Engineer: A leucine on one strand of the target, a MaoC-like domain-containing protein, lies at the centre of this site. The binder is an 86-residue minibinder.

Target: MTAPMPTRTDGLWLDDLFVGRTFTSGEVELTATTIIEFASQYDPQPFHLDADAAQGTFFDGLVASGWHTAALTMRLYTDAFPLATGIIGGGVDVTWPSPAVAGDILHLEGAVEEITLSRSRPDRATVVASHQTINQHGEIRQKTTSRLLAWKRPD

Starting binder: GPIERFENLEFFFLDESSGELVLVKATLTTTRDAKGRKVYTLDAIDEKGNSSTYVLKFDDDDGDDDANAQFALDYFIPLLKKLAAQ

This is the structural model for those sequences.
Amino acid sequence: MTAPMPTRTDGLWLDDLFVGRTFTSGEVELTATTIIEFASQYDPQPFHLDADAAQGTFFDGLVASGWHTAALTMRLYTDAFPLATGIIGGGVDVTWPSPAVAGDILHLEGAVEEITLSRSRPDRATVVASHQTINQHGEIRQKTTSRLLAWKRPD
Amino acid sequence: GPIERFENLEFFFLDESSGELVLVKATLTTTRDAKGRKVYTLDAIDEKGNSSTYVLKFDDDDGDDDANAQFALDYFIPLLKKLAAQ
């Protein structure tokens, strides 16, 4: 079966991938305004909505939802790892070692961990990738491991 | 599962900029991981000293070791070509 139509010119195909290949993104800034906007729609907890309401809670002030950090991470990931057919995955493991905060300038660093072929699907492979989302001070806001599909470059 | 090792594999690639052939020597090792998948490790070095190790797993279709090895080599060949072009 042939590869799906590419979504990116000059993107990466399976032929370009190997275990140990690294990738990095540009940067994105996290602001209090965007923290509150995301949380009001998707995770409306006091410590994600209002710095005063966050006092005395588990977090010491306004922090971003972990799911907001995950959404930003996906944005950074498409920049860092430009698979020709898009980032298409079947599952992720996500942990949040520390909460992201307003003023964070986030970037992503990652690597290809595994490539698994199958004779029943010879046009593609399953790729396991790991990455970290890190602020300007070296603090890790998210660790991610994902399973992706990557296709051989069509002839 | 048992370990297989194929040493002194040789690949020749045309360097389009120079018109010369570049030799890559390799060793292919087969092991199994904790989930029972075949793991192919290719340790490669070209005649200019550029070296790399490539790892590939297989998740299925056991039964024809020669076909699986050929399929793994088809994956490795583009990578060896890029190594030789450095």

How do they fit together?

Analyst: Every structure here is computed, as is every verdict on whether a swap strengthens, weakens or maintains binding; nothing is measured. That leucine is Leu117. The binder's fourth strand pairs with the target strand running from Glu114 to Leu117, while its helix reaches the target's Leu14 to Phe18 stretch and the loop carrying Arg119. Each trial is compared with the baseline, the best design so far.

Engineer: What does P78N do in the binder's helix?

Analyst: It is predicted to diminish binding, so the start remains the baseline. Pro78 only grazes target Asp15, and the Asn78 variant cannot be placed reliably on the target, so the contacts offer no explanation.

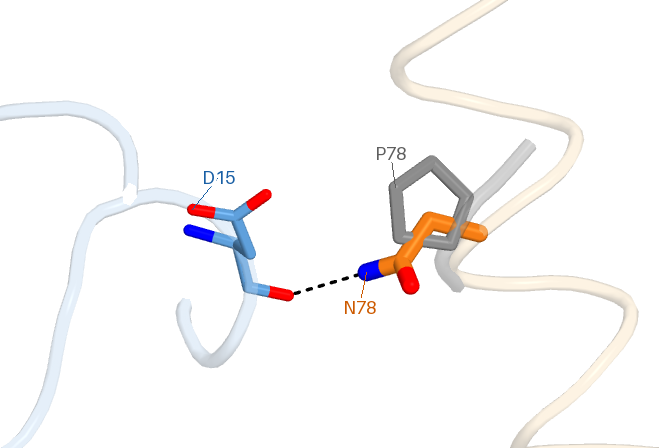
P78N beside target Asp15, with the old side chain gray, the new one orange and the target blue. Each close-up shows one of several predicted models, with close polar atoms joined by dashes; only those that persist from model to model count as bonds in the text.

Engineer: And F58L, on the fourth strand?

Analyst: It outperforms the start by a wide margin in silico and becomes the baseline. Both side chains rest against target Leu117. Nearby, binder Asp60 gains contact with target Arg119 and a hydrogen bond to Ser120, and binder Phe71 meets Ser118, although binder Val55 leaves target Val19. The smaller, more flexible leucine may let the binder settle against the target loop while still covering Leu117.

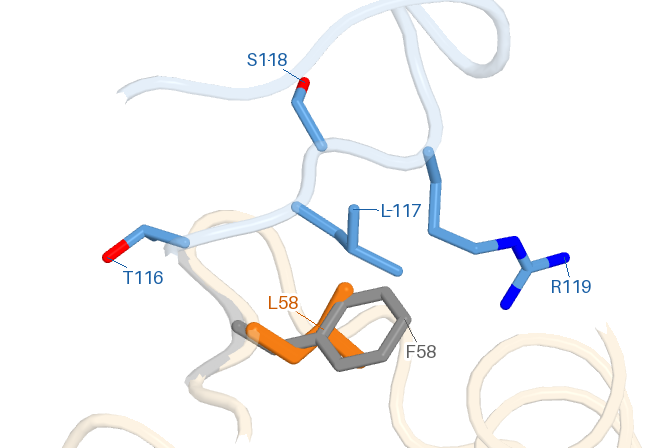
F58L with target Thr116, Leu117, Ser118 and Arg119.

Engineer: What about L56A, on the same strand?

Analyst: It is predicted to boost binding greatly, and it joins the baseline. Leu56 touches target Ile115 and Leu117, whereas Ala56 reaches only Leu117. A lost contact doesn't explain a gain, but a methyl group may fit more comfortably where the paired strands leave little room.

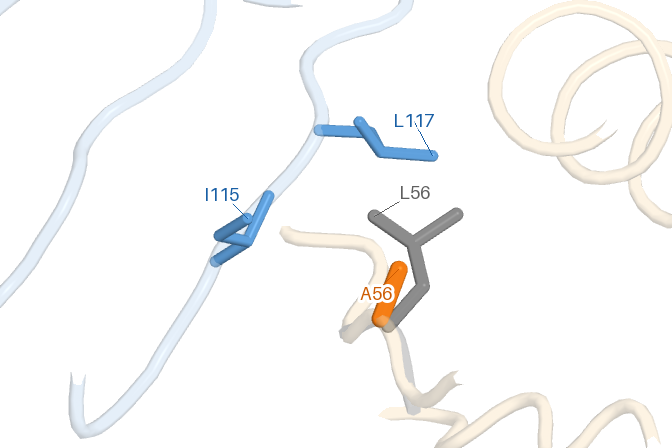
L56A with target Ile115 and Leu117.

Engineer: How does K57Y fare next door?

Analyst: It is predicted to be harmless but no improvement, so Lys57 stays. Tyrosine gives up the salt bridge to target Glu114, yet still lies against Glu114 and Thr116 and keeps the backbone hydrogen bonds to Ile115 and Leu117. The strand pairing seems to matter more than the charge.

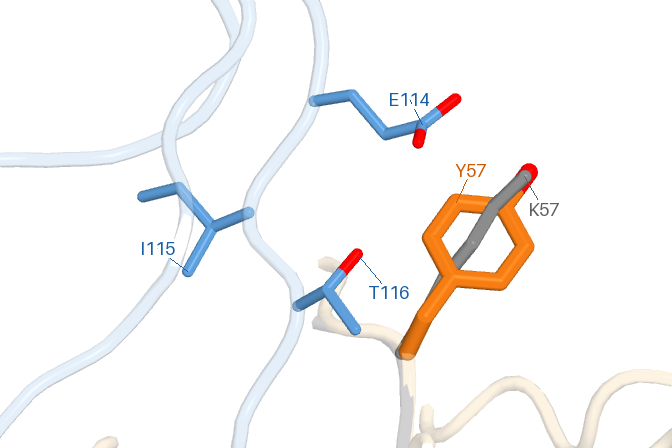
K57Y with target Glu114, Ile115 and Thr116.

Engineer: And K57R?

Analyst: That performs on a par with the baseline in silico and isn't kept. Arginine preserves lysine's packing, salt bridge and backbone bonds, and binder Arg37 adds a hydrogen bond to target Thr116. Position 57 apparently accepts various side chains long enough to lie across the target strand.

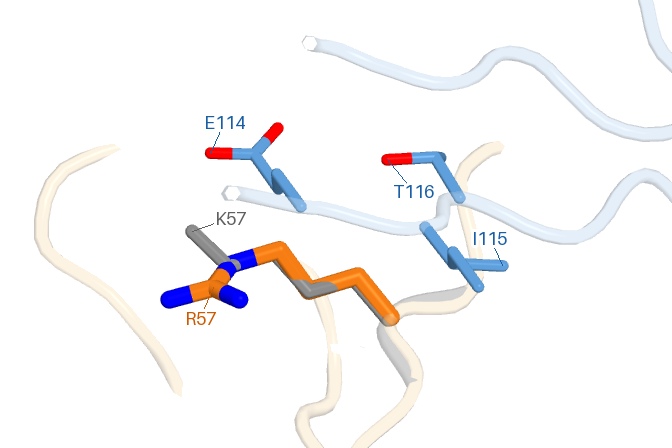
K57R with target Glu114, Ile115 and Thr116.

Engineer: What happens with F71I, in the helix?

Analyst: Predicted binding is about the same, and Phe71 stays. Its ring spans target Leu117, Ser118, Arg119 and Pro122, while isoleucine keeps only Leu117 and Arg119. Binder Asn68 also loses a hydrogen bond to Arg119. In possible compensation, binder Leu58 picks up Ser118, and binder Lys82 bonds to the backbone of target Asp15.

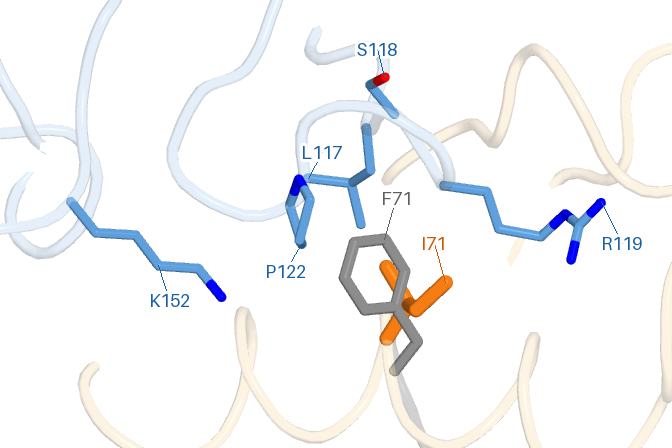
F71I with target Leu117, Ser118, Arg119 and Pro122.

Engineer: Suppose a trial combines strand and helix swaps, L58V/A67T/P78I.

Analyst: The combination underperforms badly in silico and is dropped. Each position keeps its target partners: Leu117 and Arg119 for Val58, a faint touch of Arg119 for Thr67, and Asp15 for Ile78. However, binder Asp60 loses its hydrogen bonds to the backbone of Arg119 and Ser120, and binder Asp62 its salt bridge to Arg119. That looser hold on the loop may outweigh new contacts with target Val19 and Asp15, but no single swap can be blamed.

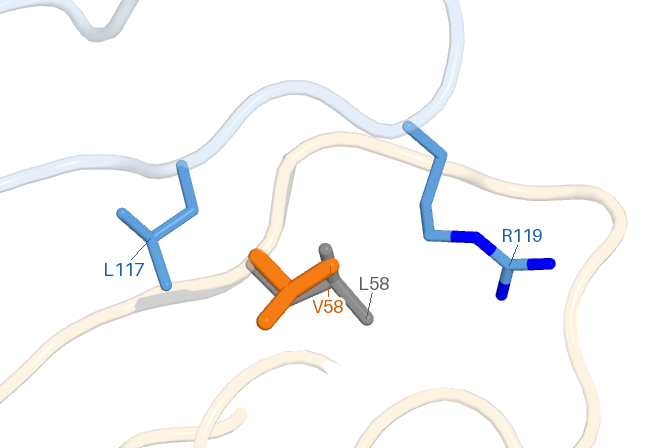
L58V with target Leu117 and Arg119.

Engineer: What does A67I do by itself?

Analyst: It is predicted to be neutral, leaving the baseline unchanged. Like alanine, isoleucine at this helix position only brushes target Arg119, so its extra hydrophobic bulk appears to go unused.

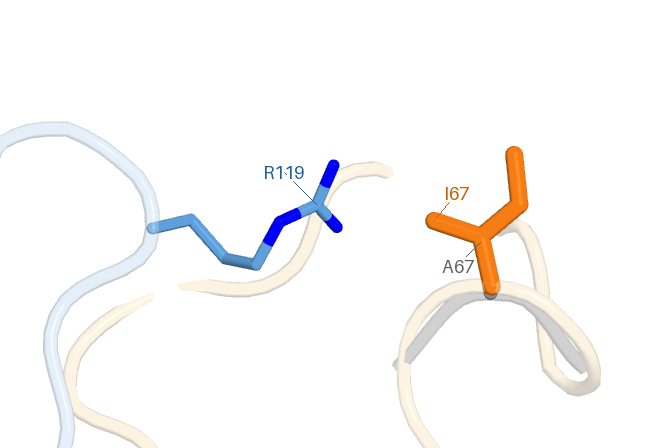
A67I with target Arg119.

Engineer: And its neighbour, with N68W?

Analyst: That swap is predicted to be very harmful, so Asn68 stays. Asparagine hydrogen-bonds to target Arg119, whereas tryptophan merely leans on it. Binder Leu58 loses contact with Arg119, binder Asp60 loses a hydrogen bond to Ser120, and binder Lys82 ends up near target Arg153, another positive charge. The large ring probably disturbs a polar network that a small amide suits.

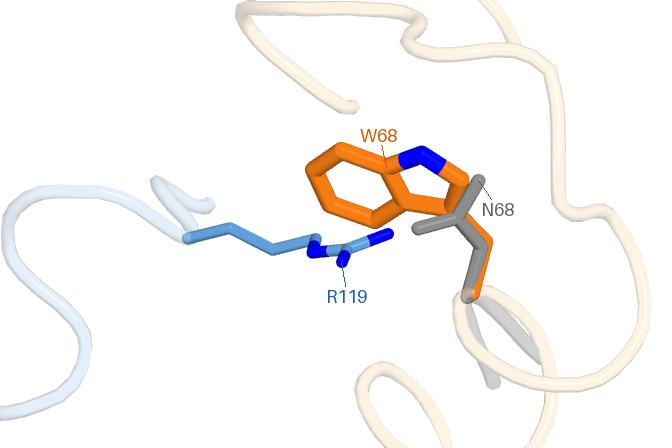
N68W with target Arg119.

Engineer: Back on the fourth strand, how does A56Y do?

Analyst: It underperforms in silico, and Ala56 is retained. Tyrosine reaches target Ile115 as well as Leu117, as leucine does. But binder Asp59 loses its backbone bond to Leu117, and binder Tyr54 leaves target Phe18. Binder Tyr75 switches its hydrogen bond from the backbone of target Leu17 to that of Pro122, and meets Lys152. With both larger residues trailing alanine, bulk here seems to compromise the surrounding fit.

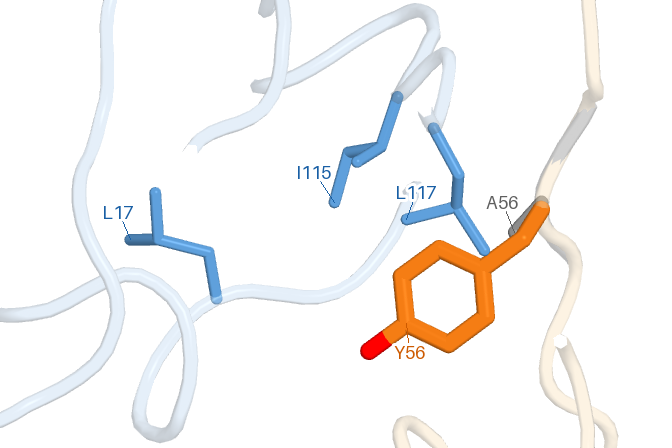
A56Y with target Leu17, Ile115 and Leu117.

Engineer: What about Y75I, in the helix?

Analyst: It is predicted to diminish binding and is set aside. Tyr75 nestles among target Leu14, Ile115 and Leu117 and hydrogen-bonds to the backbone of Leu17. Isoleucine touches only Leu117 and Lys152, and binder Lys82 again approaches target Arg153. The shorter side chain presumably cannot fill this hydrophobic patch, and it has no hydroxyl to offer.

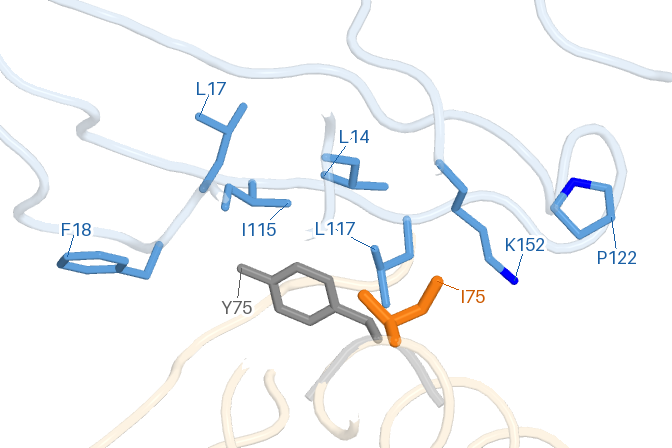
Y75I with target Leu14, Leu17, Ile115, Leu117 and Lys152.

Engineer: How about K57R/L58Y/Y75H together?

Analyst: In silico this trial underperforms severely, and the baseline stands. No dependable arrangement of the complex emerges, so the new contacts are unknown. K57R alone is tolerated, which casts suspicion on replacing Leu58 and Tyr75, both of which cover target Leu117, but their effects cannot be separated.

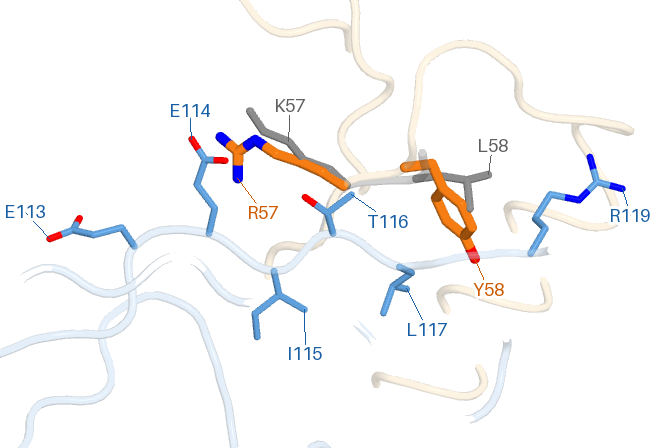
K57R/L58Y with target Glu114, Ile115, Thr116, Leu117 and Arg119.

Engineer: What does D62N do, in the loop after the fourth strand?

Analyst: It leaves predicted binding essentially unchanged, and Asp62 stays. The neutral amide gives up the salt bridge to target Arg119 and scarcely reaches that residue. This charge pair seems to contribute little, as is common where water competes for both partners.

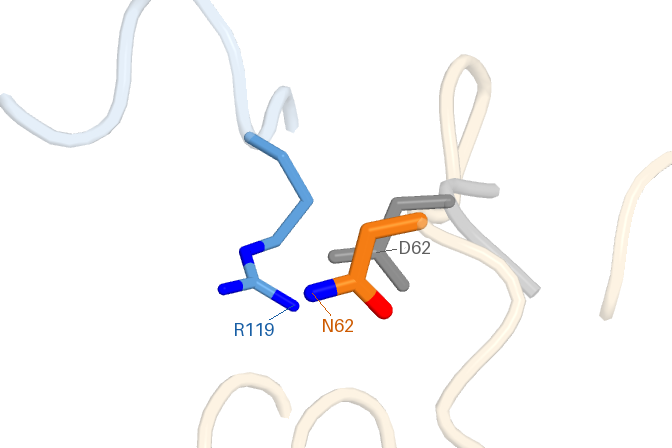
D62N with target Arg119.

Engineer: And F6Q/D46T/S52H, on the first, third and fourth strands?

Analyst: Together they are predicted to be helpful, and all three enter the baseline. Ser52 has no lasting contact with the target, whereas His52 lies against target Phe18, a reasonable partner for a flat ring. Positions 6 and 46 make no stable target contact before or after. The histidine is the visible candidate, but no variant tests it alone, and the other swaps could act through the binder's fold.

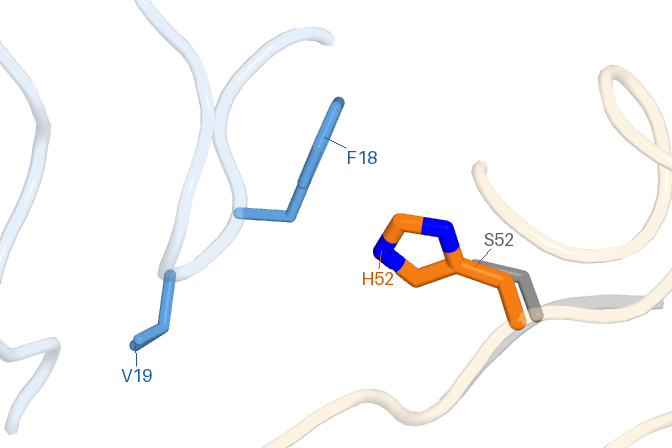
S52H with target Phe18 and Val19.

Engineer: What follows from Y75F?

Analyst: It underperforms the new baseline in silico, so Tyr75 remains. Phenylalanine keeps the packing against target Leu14, Ile115 and Leu117 but cannot hydrogen-bond to the backbone of Leu17. Since only the hydroxyl is removed, that bond probably matters, which also fits the isoleucine result.

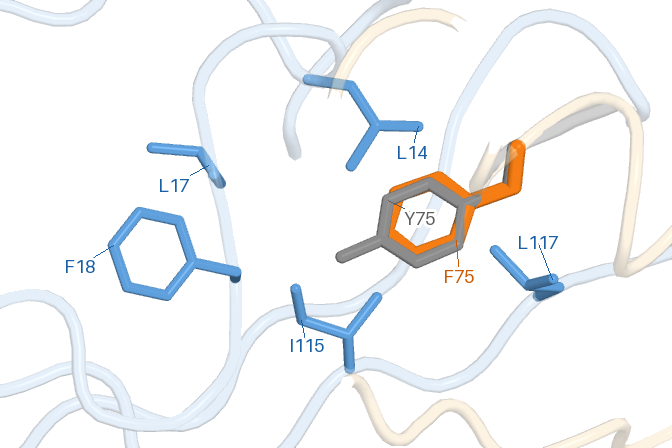
Y75F with target Leu14, Leu17, Ile115 and Leu117.

Engineer: What about D59P/A67G/Y75A, across the loop and helix?

Analyst: The set is predicted to diminish binding sharply and is discarded. Its position on the target is too uncertain to read contacts from. In principle, proline lacks the backbone NH that Asp59 may use to pair with target Leu117, glycine tends to destabilize helices, and alanine removes Tyr75's ring and hydroxyl. Any of these could contribute.

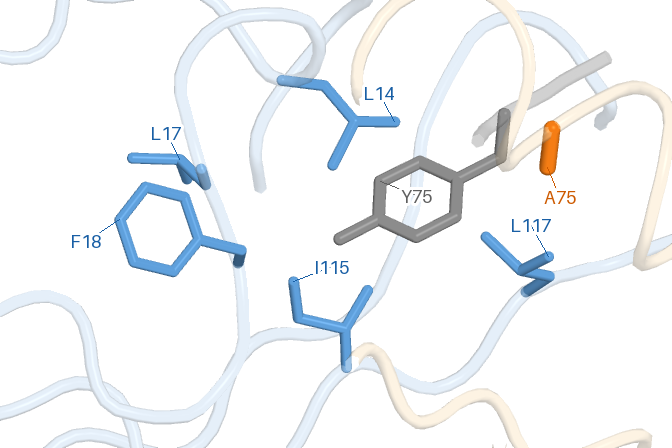
Y75A with target Leu14, Leu17, Ile115 and Leu117.

Engineer: How does A67E compare?

Analyst: It roughly matches the baseline in silico and isn't adopted. Despite its opposite charge, glutamate only skims target Arg119, as alanine does, while binder Asp62 loses its salt bridge to that arginine. This agrees with A67I and D62N: neither position 67 nor that bridge appears decisive.

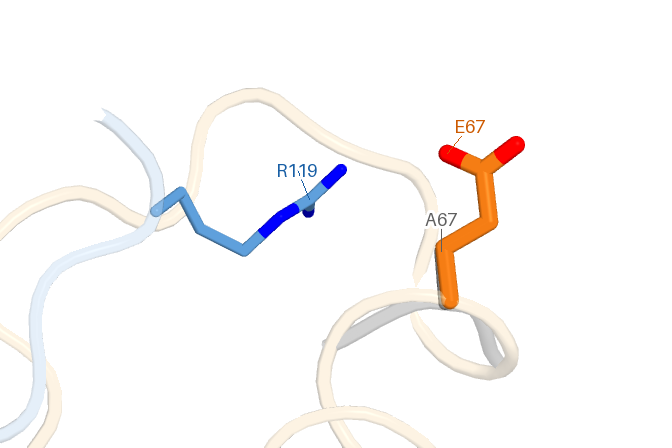
A67E with target Arg119.

Engineer: And L58D, on the fourth strand?

Analyst: The swap is predicted to be harmful, so Leu58 stays. Aspartate forms a salt bridge with target Arg119, and binder Asn68 gains packing there, but leucine's packing against Leu117 and Arg119 disappears. A charge pair apparently cannot repay the loss of hydrophobic cover.

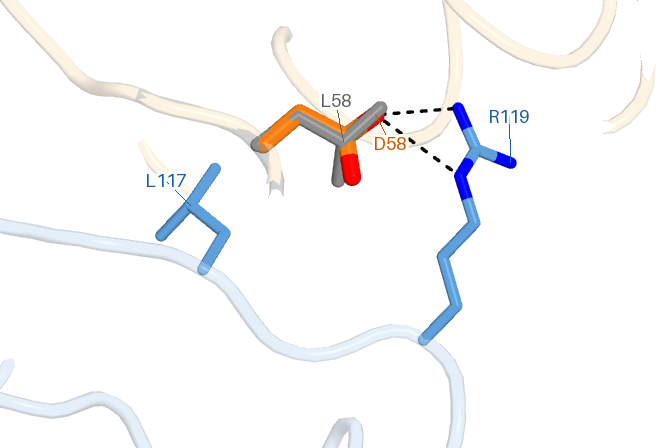
L58D with target Leu117 and Arg119.

Engineer: Which design ranks highest overall?

Analyst: The one carrying F6Q/D46T/S52H/L56A/F58L. It far outperforms the start in silico, and its interface is predicted with confidence.

Final binder: GPIERQENLEFFFLDESSGELVLVKATLTTTRDAKGRKVYTLDAITEKGNSHTYVAKLDDDDGDDDANAQFALDYFIPLLKKLAAQ

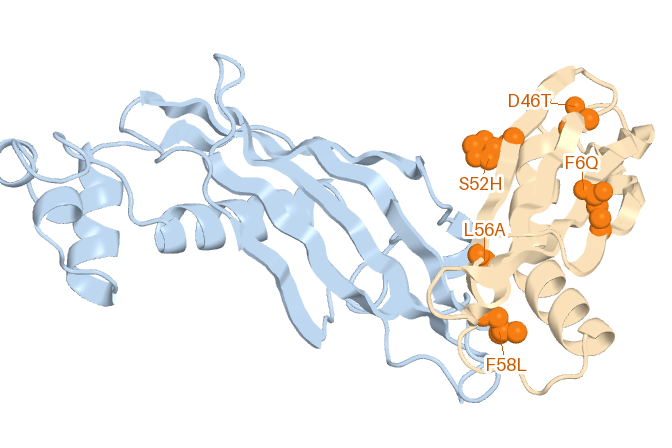
The whole final complex, with the target pale blue, the binder pale orange and the side chains that differ from the start as orange spheres.

Engineer: So what does this target want from a binder?

Analyst: The predictions favor backbone pairing from binder positions 57 and 59 to target Ile115 and Leu117, with well-sized hydrophobic side chains around Leu117: alanine at 56 and leucine at 58. At 75 they favor tyrosine, whose ring covers the hydrophobic patch while its hydroxyl reaches the backbone of target Leu17.

On one flank, the favored designs hold the target's Ser118 to Ser120 loop with small polar residues, Asp60 and Asn68. On the other, binder His52, Tyr54 and Leu79 gather around target Phe18, though their individual worth is untested. Proline is preferred to asparagine at 78, and the single swaps tried at 57, 62, 67 and 71 make little predicted difference.

The predictions argue against bulk at 56, phenylalanine or aspartate at 58, tryptophan at 68 and losing the hydroxyl at 75. In these models, an added contact or salt bridge is a poor trade if it costs the strand pairing, the hold on the loop or the cover over Leu117.